# Mutating a minibinder against GrpE

The target was the protein GrpE from unclassified Acidobacteriota, possibly a single domain of it, and the binder was a helical miniprotein of 63 residues.

Target sequence: MAEKRPAKDRELDPPPSEEATGGLADLLETDEAPPPDPATQRARLAEDRLNEVLEAYRQLKTENETFRDRTSRNVERRFEGRHERLLLKFIDIMDNLDRALEAAQVNFASPPLVEGLILVRTQLLQTLKEEGLERIPVLGLPFDPHVSEAVAIEPVTESEHHNVVVKELQRGWRLKDRIARPSRVVLGEYRDGAVAGEGRSGPGIAAEAPSRPAAEGEPSLEDIIARTEAEDAATTPPSSAESLLDGLLDDEEK

Starting binder sequence: MSEFFKEYLKEFKKQGFEYPDLIEEIFEDIDESGKSEKDKKRAGKFLFKMAKKDPKEFFKLLQ

The predicted pose of the binder on its target:
Amino acid sequence: MAEKRPAKDRELDPPPSEEATGGLADLLETDEAPPPDPATQRARLAEDRLNEVLEAYRQLKTENETFRDRTSRNVERRFEGRHERLLLKFIDIMDNLDRALEAAQVNFASPPLVEGLILVRTQLLQTLKEEGLERIPVLGLPFDPHVSEAVAIEPVTESEHHNVVVKELQRGWRLKDRIARPSRVVLGEYRDGAVAGEGRSGPGIAAEAPSRPAAEGEPSLEDIIARTEAEDAATTPPSSAESLLDGLLDDEEK
Amino acid sequence: MSEFFKEYLKEFKKQGFEYPDLIEEIFEDIDESGKSEKDKKRAGKFLFKMAKKDPKEFFKLLQ
């Protein structure tokens, strides 16, 4: 017999489990219930080793996936940080451009030059917007401490401007969904005329609180504003902020 | 852009303001801000009043 290896594992051969030569039949039963014969033992050891290798493989695979995820996140974070720093430098450039624009208008009064600079500024702003950087609109809106810092307060003559941003000293910027730089703003505080500071809100329409610019030509803006304020105060109908706006504009357009 | 901002912009042009593109830019920013419509109208009204009261300061705000 070529595979005669009766040896230790032979009795576990495919030959029928009832090699009923007395003890052999018992051995086969022992093989199934009691301690196994050598071949069965080697099969168990092989399965145990296979399971050990599979567990080690799974653990290594998990560790590798964790390492890849961490590494990928670190690379993204570095890139985003560099991109943000570059955009912040352009915000400073934008601020300086705005300052130069103001100086040009004050010193030169050259409409074509000012118009050209405004065009360049608008193009820069659009480029920054495409990168996800946007100005934070605050002028004329209620103060929002999440996006701006109030650094000063000015008296206002109209109660609707109380706690509203009346000046923006430094422009704020948002990058995508987070604040890149908060605005620095001046708030309005409604005060009684010259007696401002009367504790809480003493009303006192200080008709002359601000230095009065030479309000210009008379015609229409004054009428529009006065009418809008009267309608806001007297309002009737629901809710249409747009109807108040529409009414204002209709009055101006003859 | 909201209709009331378009009408405000039309009125700014009628007033003779020289740089309507700057005003339009500000109105677009406000319109996209996610603020309530009442807040947007309040801001537009404030900007109108400021332009009447101090045109030079208003030009600074457009920048």
């Amino acid at each position: 017999m070529a595979e005669k290896r009766p040896a230790k594992d032979r009795e576990l051969d495919p030959p029928p489990s009832e090699e009923a030569t007395g003890g052999l039949a018992d051995l086969l039963e022992t093989d199934e219930a009691p301690p196994p014969d050598p071949a069965t033992q080697r099969a168990r050891l092989a399965e145990d080793r296979l399971n050990e290798v599979l567990e080690a493989y799974r653990q290594l695979k998990t560790e590798n996936e964790t390492f890849r995820d961490r590494t990928s996140r670190n690379v993204e974070r570095r890139f985003e940080g560099r991109h943000e720093r570059l955009l912040l430098k352009f915000i400073d450039i934008m601020d300086n451009l705005d300052r130069a624009l103001e100086a040009a208008q004050v010193n030169f009064a050259s409409p074509p030059l000012v118009e050209g600079l405004i065009l360049v500024r608008t193009q820069l702003l659009q480029t920054l917007k495409e990168e996800g950087l946007e100005r934070i609109p605050v002028l004329g809106l209620p103060f929002d401490p999440h996006v701006s810092e109030a650094v000063a307060i000015e008296p206002v003559t109209e109660s609707e401007h109380h706690n509203v941003v009346v000046k923006e000293l430094q422009r704020g910027w948002r990058l995508k969904d987070r604040i890149a730089r908060p605005s620095r703003v001046v708030l309005g505080e409604y005060r009684d005329g010259a007696v401002a500071g009367e504790g809480r809100s003493g009303p006192g329409i200080a008709a002359e609180a601000p230095s009065r610019p030479a309000a210009e030509g008379e015609p229409s803006l004054e009428d529009i504003i006065a009418r809008t304020e009267a309608e806001d105060a007297a309002t009737t109908p629901p809710s249409s902020a747009e109807s108040l706006l529409d009414g204002l504009l209709d009055d101006e357009e003859k | 852009m909201s209709e009331f901002f378009k009408e405000y912009l039309k009125e700014f042009k009628k007033q003779g303001f020289e740089y309507p593109d700057l005003i339009e830019e500000i109105f677009e920013d406000i319109d996209e801000s996610g603020k309530s419509e009442k807040d947007k109208k309040r801001a537009g009204k404030f900007l109108f009043k400021m332009a009447k009261k101090d045109p030079k300061e208003f030009f600074k705000l457009l920048q």

The site on the target included a helical stretch from Asp98 to Lys129, which mixed charged and aliphatic side chains, and a largely nonpolar loop from Pro137 to Pro142. It also took in a loop bearing Glu158, Glu160 and His161, the following strand, and Arg171.

All structures and binding effects described here were inferred by computation rather than measured. Each mutant was compared with the parent sequence, meaning the best design up to that point. The first parent was the starting binder, which could not be placed reliably on the target.

## 1. Lys35 to Gln

Lys35 to Gln, in a binder loop, versus the parent sequence: predicted equivalent. Gln35 rested against target Leu141, whereas the parent offered no dependable contacts for comparison. The contact brought no evident advantage, and Lys35 stayed.

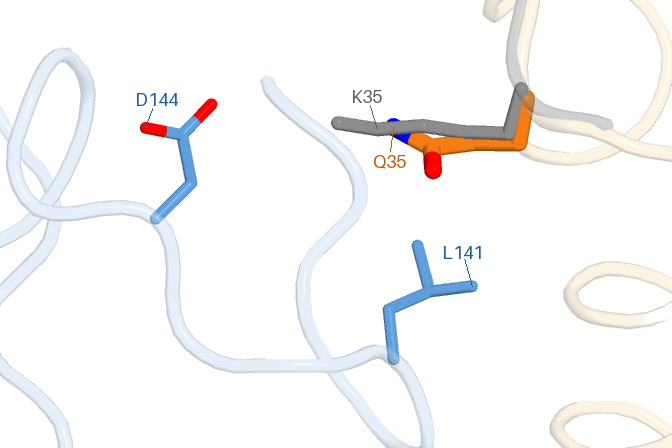
Lys35 to Gln, with the old side chain in gray, the new one in orange, and target Leu141 and Asp144 in blue. The close-ups each come from a single predicted structure, whose polar contacts are dashed; a bond that most other predictions lack is treated as absent in the text.

## 2. Glu25 to Ser

Glu25 to Ser, in binder helix 2, appeared to impair predicted binding. Neither version settled into a trustworthy position, so contacts could not explain the loss. Glu25 was retained.

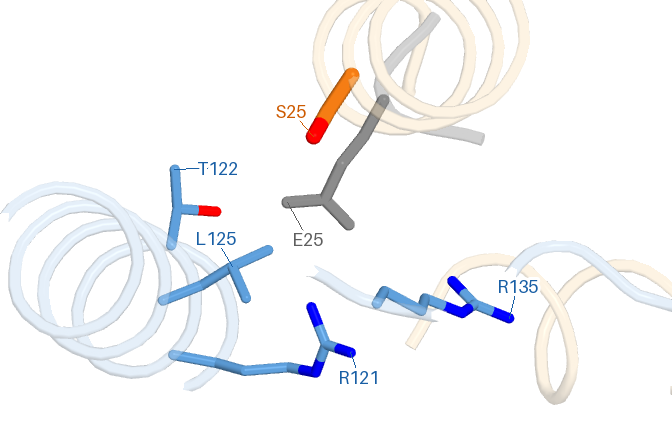
Glu25 to Ser, with target Arg121, Thr122, Leu125 and Arg135.

## 3. Asp39 to Met

The Asp39 to Met mutant, altered in helix 3, was expected to bind less tightly than the parent sequence. Placement was uncertain both before and after the mutation, leaving the cause unresolved. The parent was unchanged.

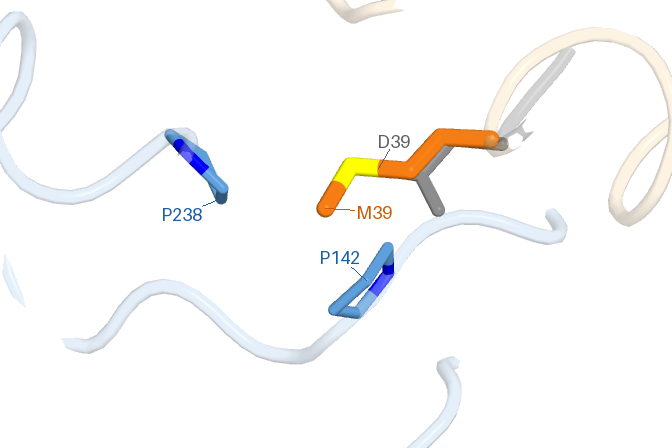
Asp39 to Met, with the old binder overlaid on the new pose, and target Pro142 and Pro238.

## 4. Lys56 to Met

With Lys56 to Met swapped into helix 4, the binder ended up with about the same computed affinity as the parent sequence. Methionine lay against target Gln105, while the lysine had no reliable placement. Trading a charge for this packing contact gave no clear benefit, and the mutation was dropped.

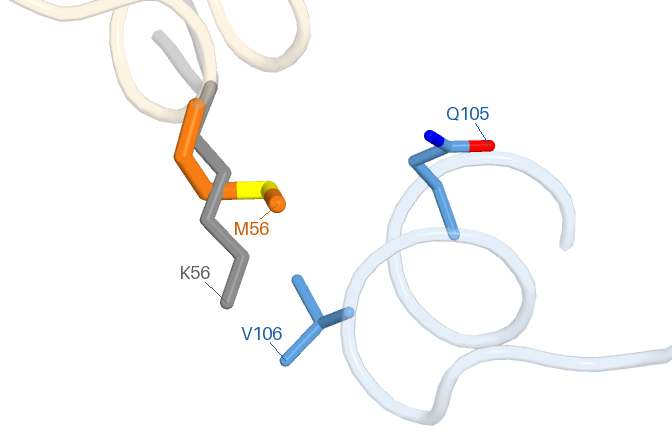
Lys56 to Met, with target Gln105 and Val106.

## 5. Lys45 to Arg

Lys45 to Arg, in helix 3, versus the parent sequence: predicted better. Where the parent's position had been uncertain, Arg45 formed a salt bridge with target Glu160 and packed against target Ile225.

Both side chains are positive, but arginine's flat guanidinium group offers more hydrogen-bond donors and a broader packing surface. That may have helped it engage the target's acidic loop. This mutant became the parent sequence.

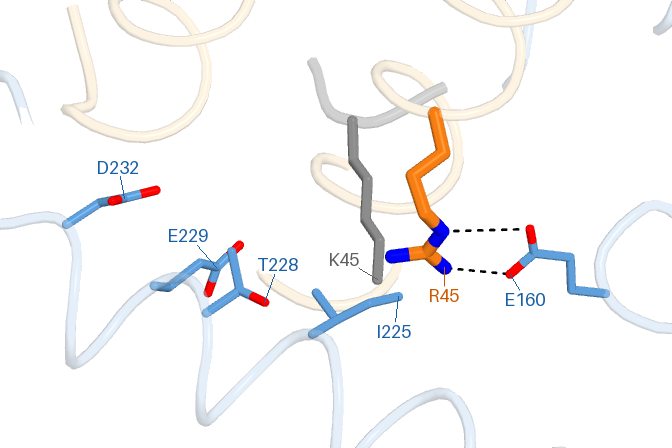
Lys45 to Arg, with target Glu160, Ile225, Thr228, Glu229 and Asp232.

## 6. Gln63 to Leu

Gln63 to Leu, at the binder's C-terminus, appeared to improve predicted binding greatly. Glutamine had packed against target Asp98 and Leu101 and made a backbone hydrogen bond to target Arg171. Leucine kept these contacts and also reached target Glu102 and Arg121.

A nonpolar side chain plausibly suited a surface formed by Leu101 and the hydrocarbon portions of its charged neighbours. The binder also shifted, so that its Glu57 gained a salt bridge with target Lys167 and its Asp29 left target Pro137, and some of the benefit may have been indirect. Leu63 was carried forward with Arg45.

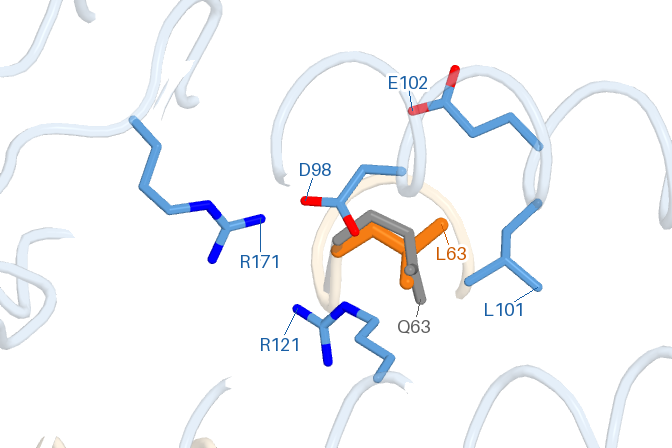
Gln63 to Leu, with target Asp98, Leu101, Glu102, Arg121 and Arg171.

## 7. Glu7 to Asp

The Glu7 to Asp mutant, altered in helix 1, was expected to bind about as well as the parent sequence. Glutamate had only grazed target Arg227, and the shorter aspartate made no lasting contact. There was apparently little to lose here, and Glu7 stayed.

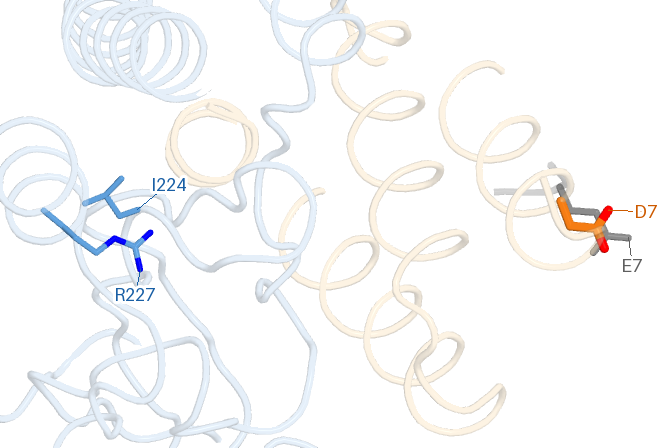
Glu7 to Asp, with target Ile224 and Arg227.

## 8. Glu25 to Ala

Swapping in Glu25 to Ala left modelled binding much like that of the parent sequence. From helix 2, glutamate had formed salt bridges with target Arg121 and Arg135 and packed against the latter. Alanine had no persistent partner.

As the binder moved, its Ser33 left target Pro137, but backbone hydrogen bonds appeared from its Lys60 to target Arg171 and from its Leu63 to target Arg121 and Arg135. These may have compensated, or the salt bridges may have been worth little. The parent was kept.

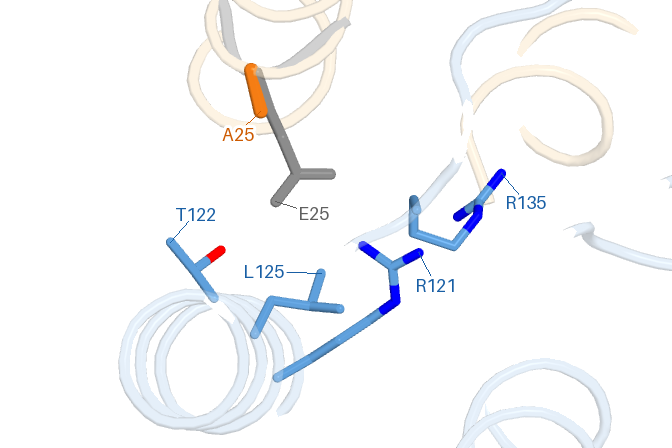
Glu25 to Ala, with target Arg121, Thr122, Leu125 and Arg135.

## 9. Ala43 to Arg

Ala43 to Arg, in helix 3, versus the parent sequence: predicted far worse. Alanine had sat against target Gly140 and Leu141, and with arginine the binder could no longer be placed with confidence.

A methyl group lets a helix approach a loop closely, especially at a glycine. The long, charged arginine probably found neither room nor a suitable partner on this nonpolar patch. Ala43 was retained.

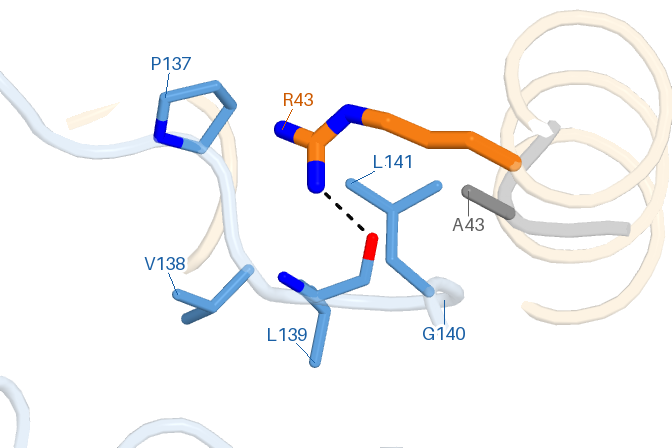
Ala43 to Arg, with the target loop from Pro137 to Leu141.

## 10. Glu25 to Arg

Glu25 to Arg appeared to have little effect on predicted binding. The charge reversal removed the salt bridges to target Arg121 and Arg135 and put a positive group near Arg121, although the new side chain packed against target Leu125.

The binder shifted, gaining the same backbone hydrogen bonds as the alanine mutant. Its Ser33 lost target Pro137, and its Lys49 lost a salt bridge to target Glu160. Gains and losses may have cancelled, and the mutation was not adopted.

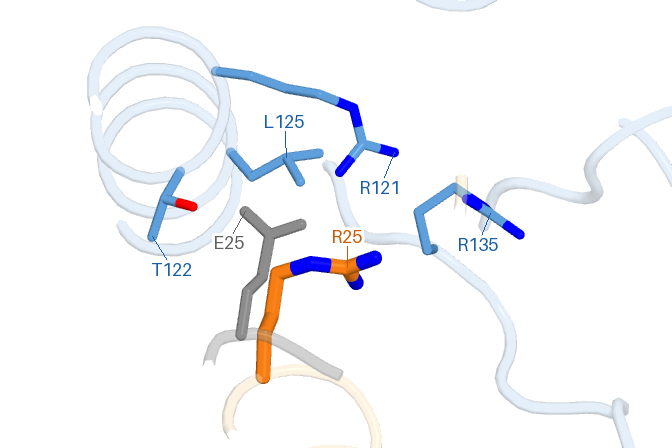
Glu25 to Arg, with target Arg121, Thr122, Leu125 and Arg135.

## 11. Gln15 to Asn

The Gln15 to Asn mutant was expected to bind about as tightly as the parent sequence. Neither amide held a stable contact with the target from this helix 1 position, which probably explained the tolerance even though the pose changed. Gln15 stayed.

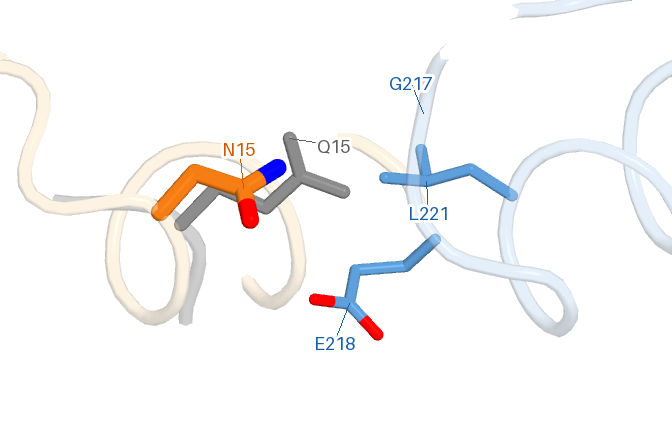
Gln15 to Asn, with target Gly217, Glu218 and Leu221.

## 12. Ile26 to Tyr

With Ile26 to Tyr swapped into helix 2, the design ended up a stronger predicted binder. Isoleucine had merely brushed target Arg135. Tyrosine packed against target Pro137 and Leu139 and hydrogen-bonded to the backbone of target Val138 and Leu139. Its ring and hydroxyl seemed well matched to a loop presenting nonpolar side chains beside accessible backbone groups.

The pose adjusted too. Binder Glu25 gained a hydrogen bond to target Thr122, binder Asp29 returned to target Pro137, and binder Lys60 made a backbone hydrogen bond to target Arg171. Binder Ser33, Lys35 and Leu61 lost contacts with target Pro137, Asp144 and Leu139, respectively. Tyr26 joined Arg45 and Leu63 in the parent sequence.

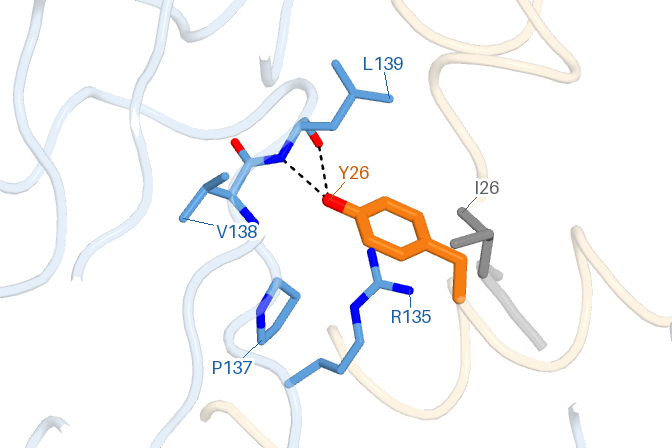
Ile26 to Tyr, with target Arg135, Pro137, Val138 and Leu139.

## 13. Tyr19 to His

Tyr19 to His, in the loop before helix 2, versus the parent sequence: predicted equivalent. Tyrosine had covered target Val114, Glu115 and Ile118, while the smaller ring kept only Ile118.

Binder Glu25 and Phe59 also lost target Thr122 and Val114, respectively, and binder Glu32 approached the like-charged target Glu134. The contacts did not explain why these changes cost so little. Tyr19 was kept.

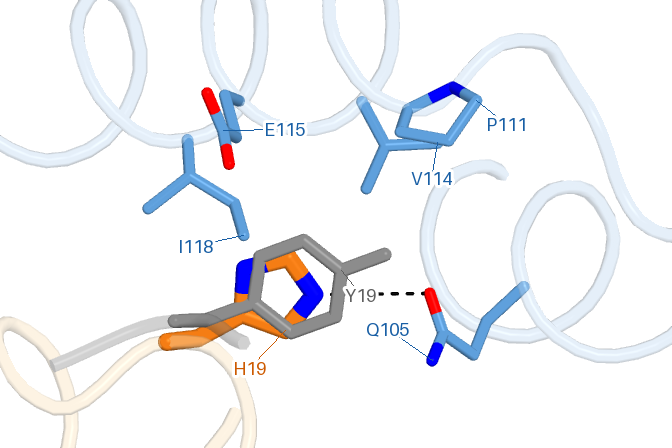
Tyr19 to His, with target Gln105, Pro111, Val114, Glu115 and Ile118.

## 14. Asp39 to Ile

Asp39 to Ile, in helix 3, appeared to leave computed binding about the same. Both side chains leaned on target Pro142, so the added hydrophobic surface found no new partner. Elsewhere, binder Lys49 and Phe59 lost packing against target Glu158 and Val114, respectively, and binder Glu32 neared target Glu134. Asp39 stayed.

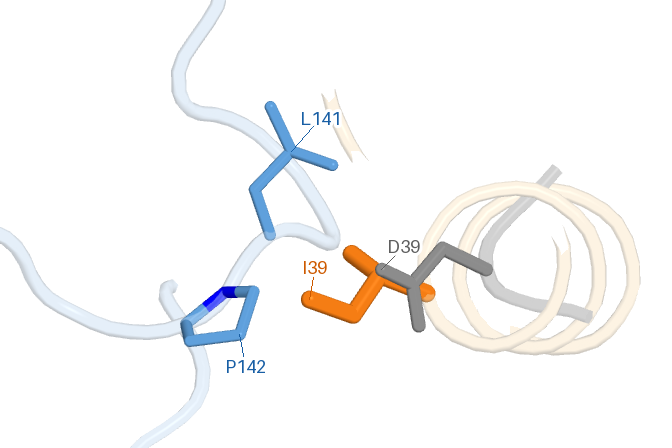
Asp39 to Ile, with target Leu141 and Pro142.

## 15. Arg45 to His

The Arg45 to His mutant was expected to bind about as well as the parent sequence. Arginine had packed against target Glu160 and formed a salt bridge with it. Histidine hydrogen-bonded to that residue instead, and packed against target Glu158, Glu160, His161 and Ile224.

In the shifted pose, binder Glu11, Lys41 and Lys49 gained contacts with target Ile225, Glu218 and Glu231, respectively, while Lys49 stopped packing against target Glu158. A hydrogen bond with broader packing could apparently stand in for the salt bridge. Arg45 was retained.

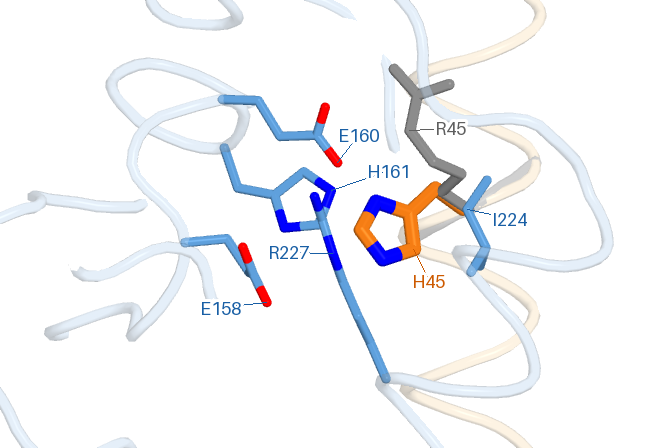
Arg45 to His, with the old binder overlaid on the new pose, and target Glu158, Glu160, His161, Ile224 and Arg227.

## 16. Lys52 to Tyr

Swapping Lys52 to Tyr into helix 3 gave a binder with about the parent's predicted affinity. Lysine had lacked a consistent partner, whereas tyrosine reached target Leu221 and Ile224.

The binder moved, and its Phe4 gained packing and a backbone hydrogen bond with target Asp232. However, its Glu7 approached the like-charged target Glu231, and its Lys60 lost the backbone bond to target Arg171. These costs may have offset the new contacts, and the parent was unchanged.

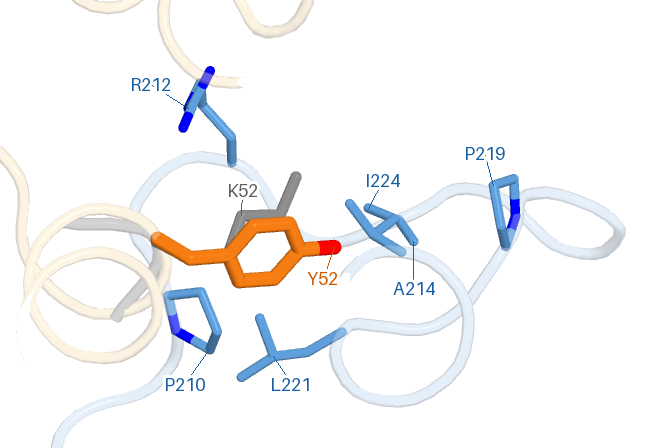
Lys52 to Tyr, with the old binder overlaid on the new pose, and target residues including Pro219, Leu221 and Ile224.

## 17. Glu25 to Pro

Glu25 to Pro versus the parent sequence: predicted equivalent. The salt bridge to target Arg121 and hydrogen bond to target Thr122 gave way to a glancing contact with Thr122, while binder Asp29 gained a salt bridge with target Lys129. Proline usually strains a helix, but its location early in helix 2 may have limited the cost. Glu25 stayed.

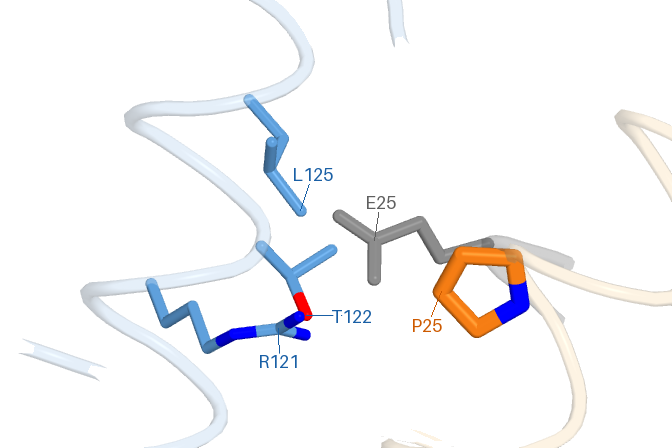
Glu25 to Pro, with target Arg121, Thr122 and Leu125.

## 18. Leu22 to Asp

Leu22 to Asp, in helix 2, appeared to impair predicted binding severely. Leucine had only skimmed target Ile118 and Arg121, and aspartate held no contact, so the direct loss seemed too small to account for the result.

The pose changed, however. Binder Tyr19 left target Val114 and Glu115, and binder Glu25 switched its salt bridge from target Arg121 to Lys129. New packing of binder Tyr26 and Ile30 against target Arg135 and Pro137, respectively, did not rescue the mutant. Leucine may have supported the binder's own fold at a spot too sheltered for a charge, and it was retained.

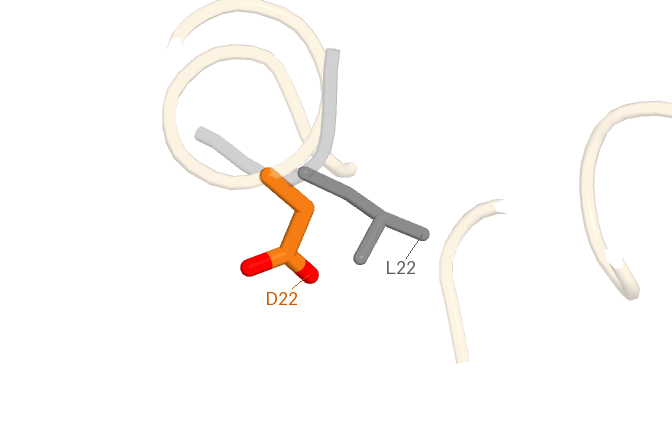
Leu22 to Asp, with the old binder overlaid on the new pose and no target residue near enough to draw.

## The final design

The best design carried Ile26 to Tyr, Lys45 to Arg and Gln63 to Leu. It was predicted to bind far better than the starting sequence, with a confidently modelled interface.

Final binder sequence: MSEFFKEYLKEFKKQGFEYPDLIEEYFEDIDESGKSEKDKKRAGRFLFKMAKKDPKEFFKLLL

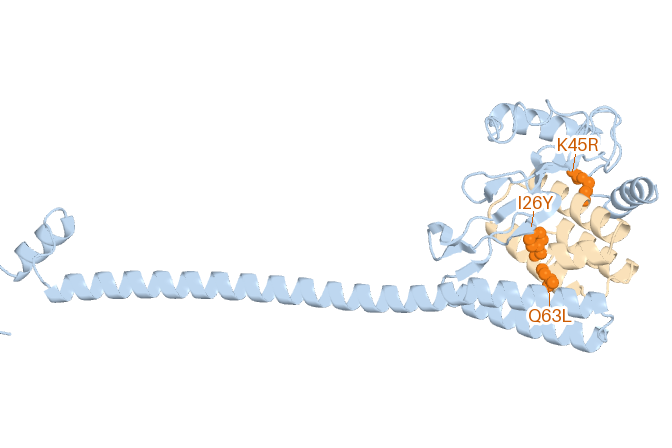
The whole final complex, with the target in pale blue, the binder in pale orange, and side chains that differ from the start as orange spheres.

## What this target wants from a binder

The predictions favored close packing over the target's Pro137 to Pro142 loop. Binder position 26 did better with tyrosine, which both covered nonpolar side chains and bonded to the backbone, and position 43 appeared to need a small residue such as alanine. Binder Ile30, Phe46 and Leu47 added hydrophobic contacts to this loop, though they were never mutated.

On the target's helical stretch, the predictions favored an aliphatic leucine at binder position 63, beside target Leu101 and Arg121. Binder Tyr19 and Phe59 covered target Val114 and Ile118, and binder residues 60, 61 and 63 made backbone hydrogen bonds to target Arg171. At the acidic loop, binder position 45 was best served by a side chain able to bond with target Glu160 and pack nearby: arginine improved on lysine, and histidine matched arginine in a later parent.

The predictions argued most strongly against a bulky, charged residue at binder position 43 and an acid in place of Leu22. Serine at 25 and methionine at 39 were also unfavorable in the starting sequence, for unresolved reasons. Yet later parents tolerated alanine, arginine or proline at 25 and isoleucine at 39, suggesting that neither acid was essential. Conservative changes in helix 1 and added packing from positions 52 or 56 brought no predicted gain.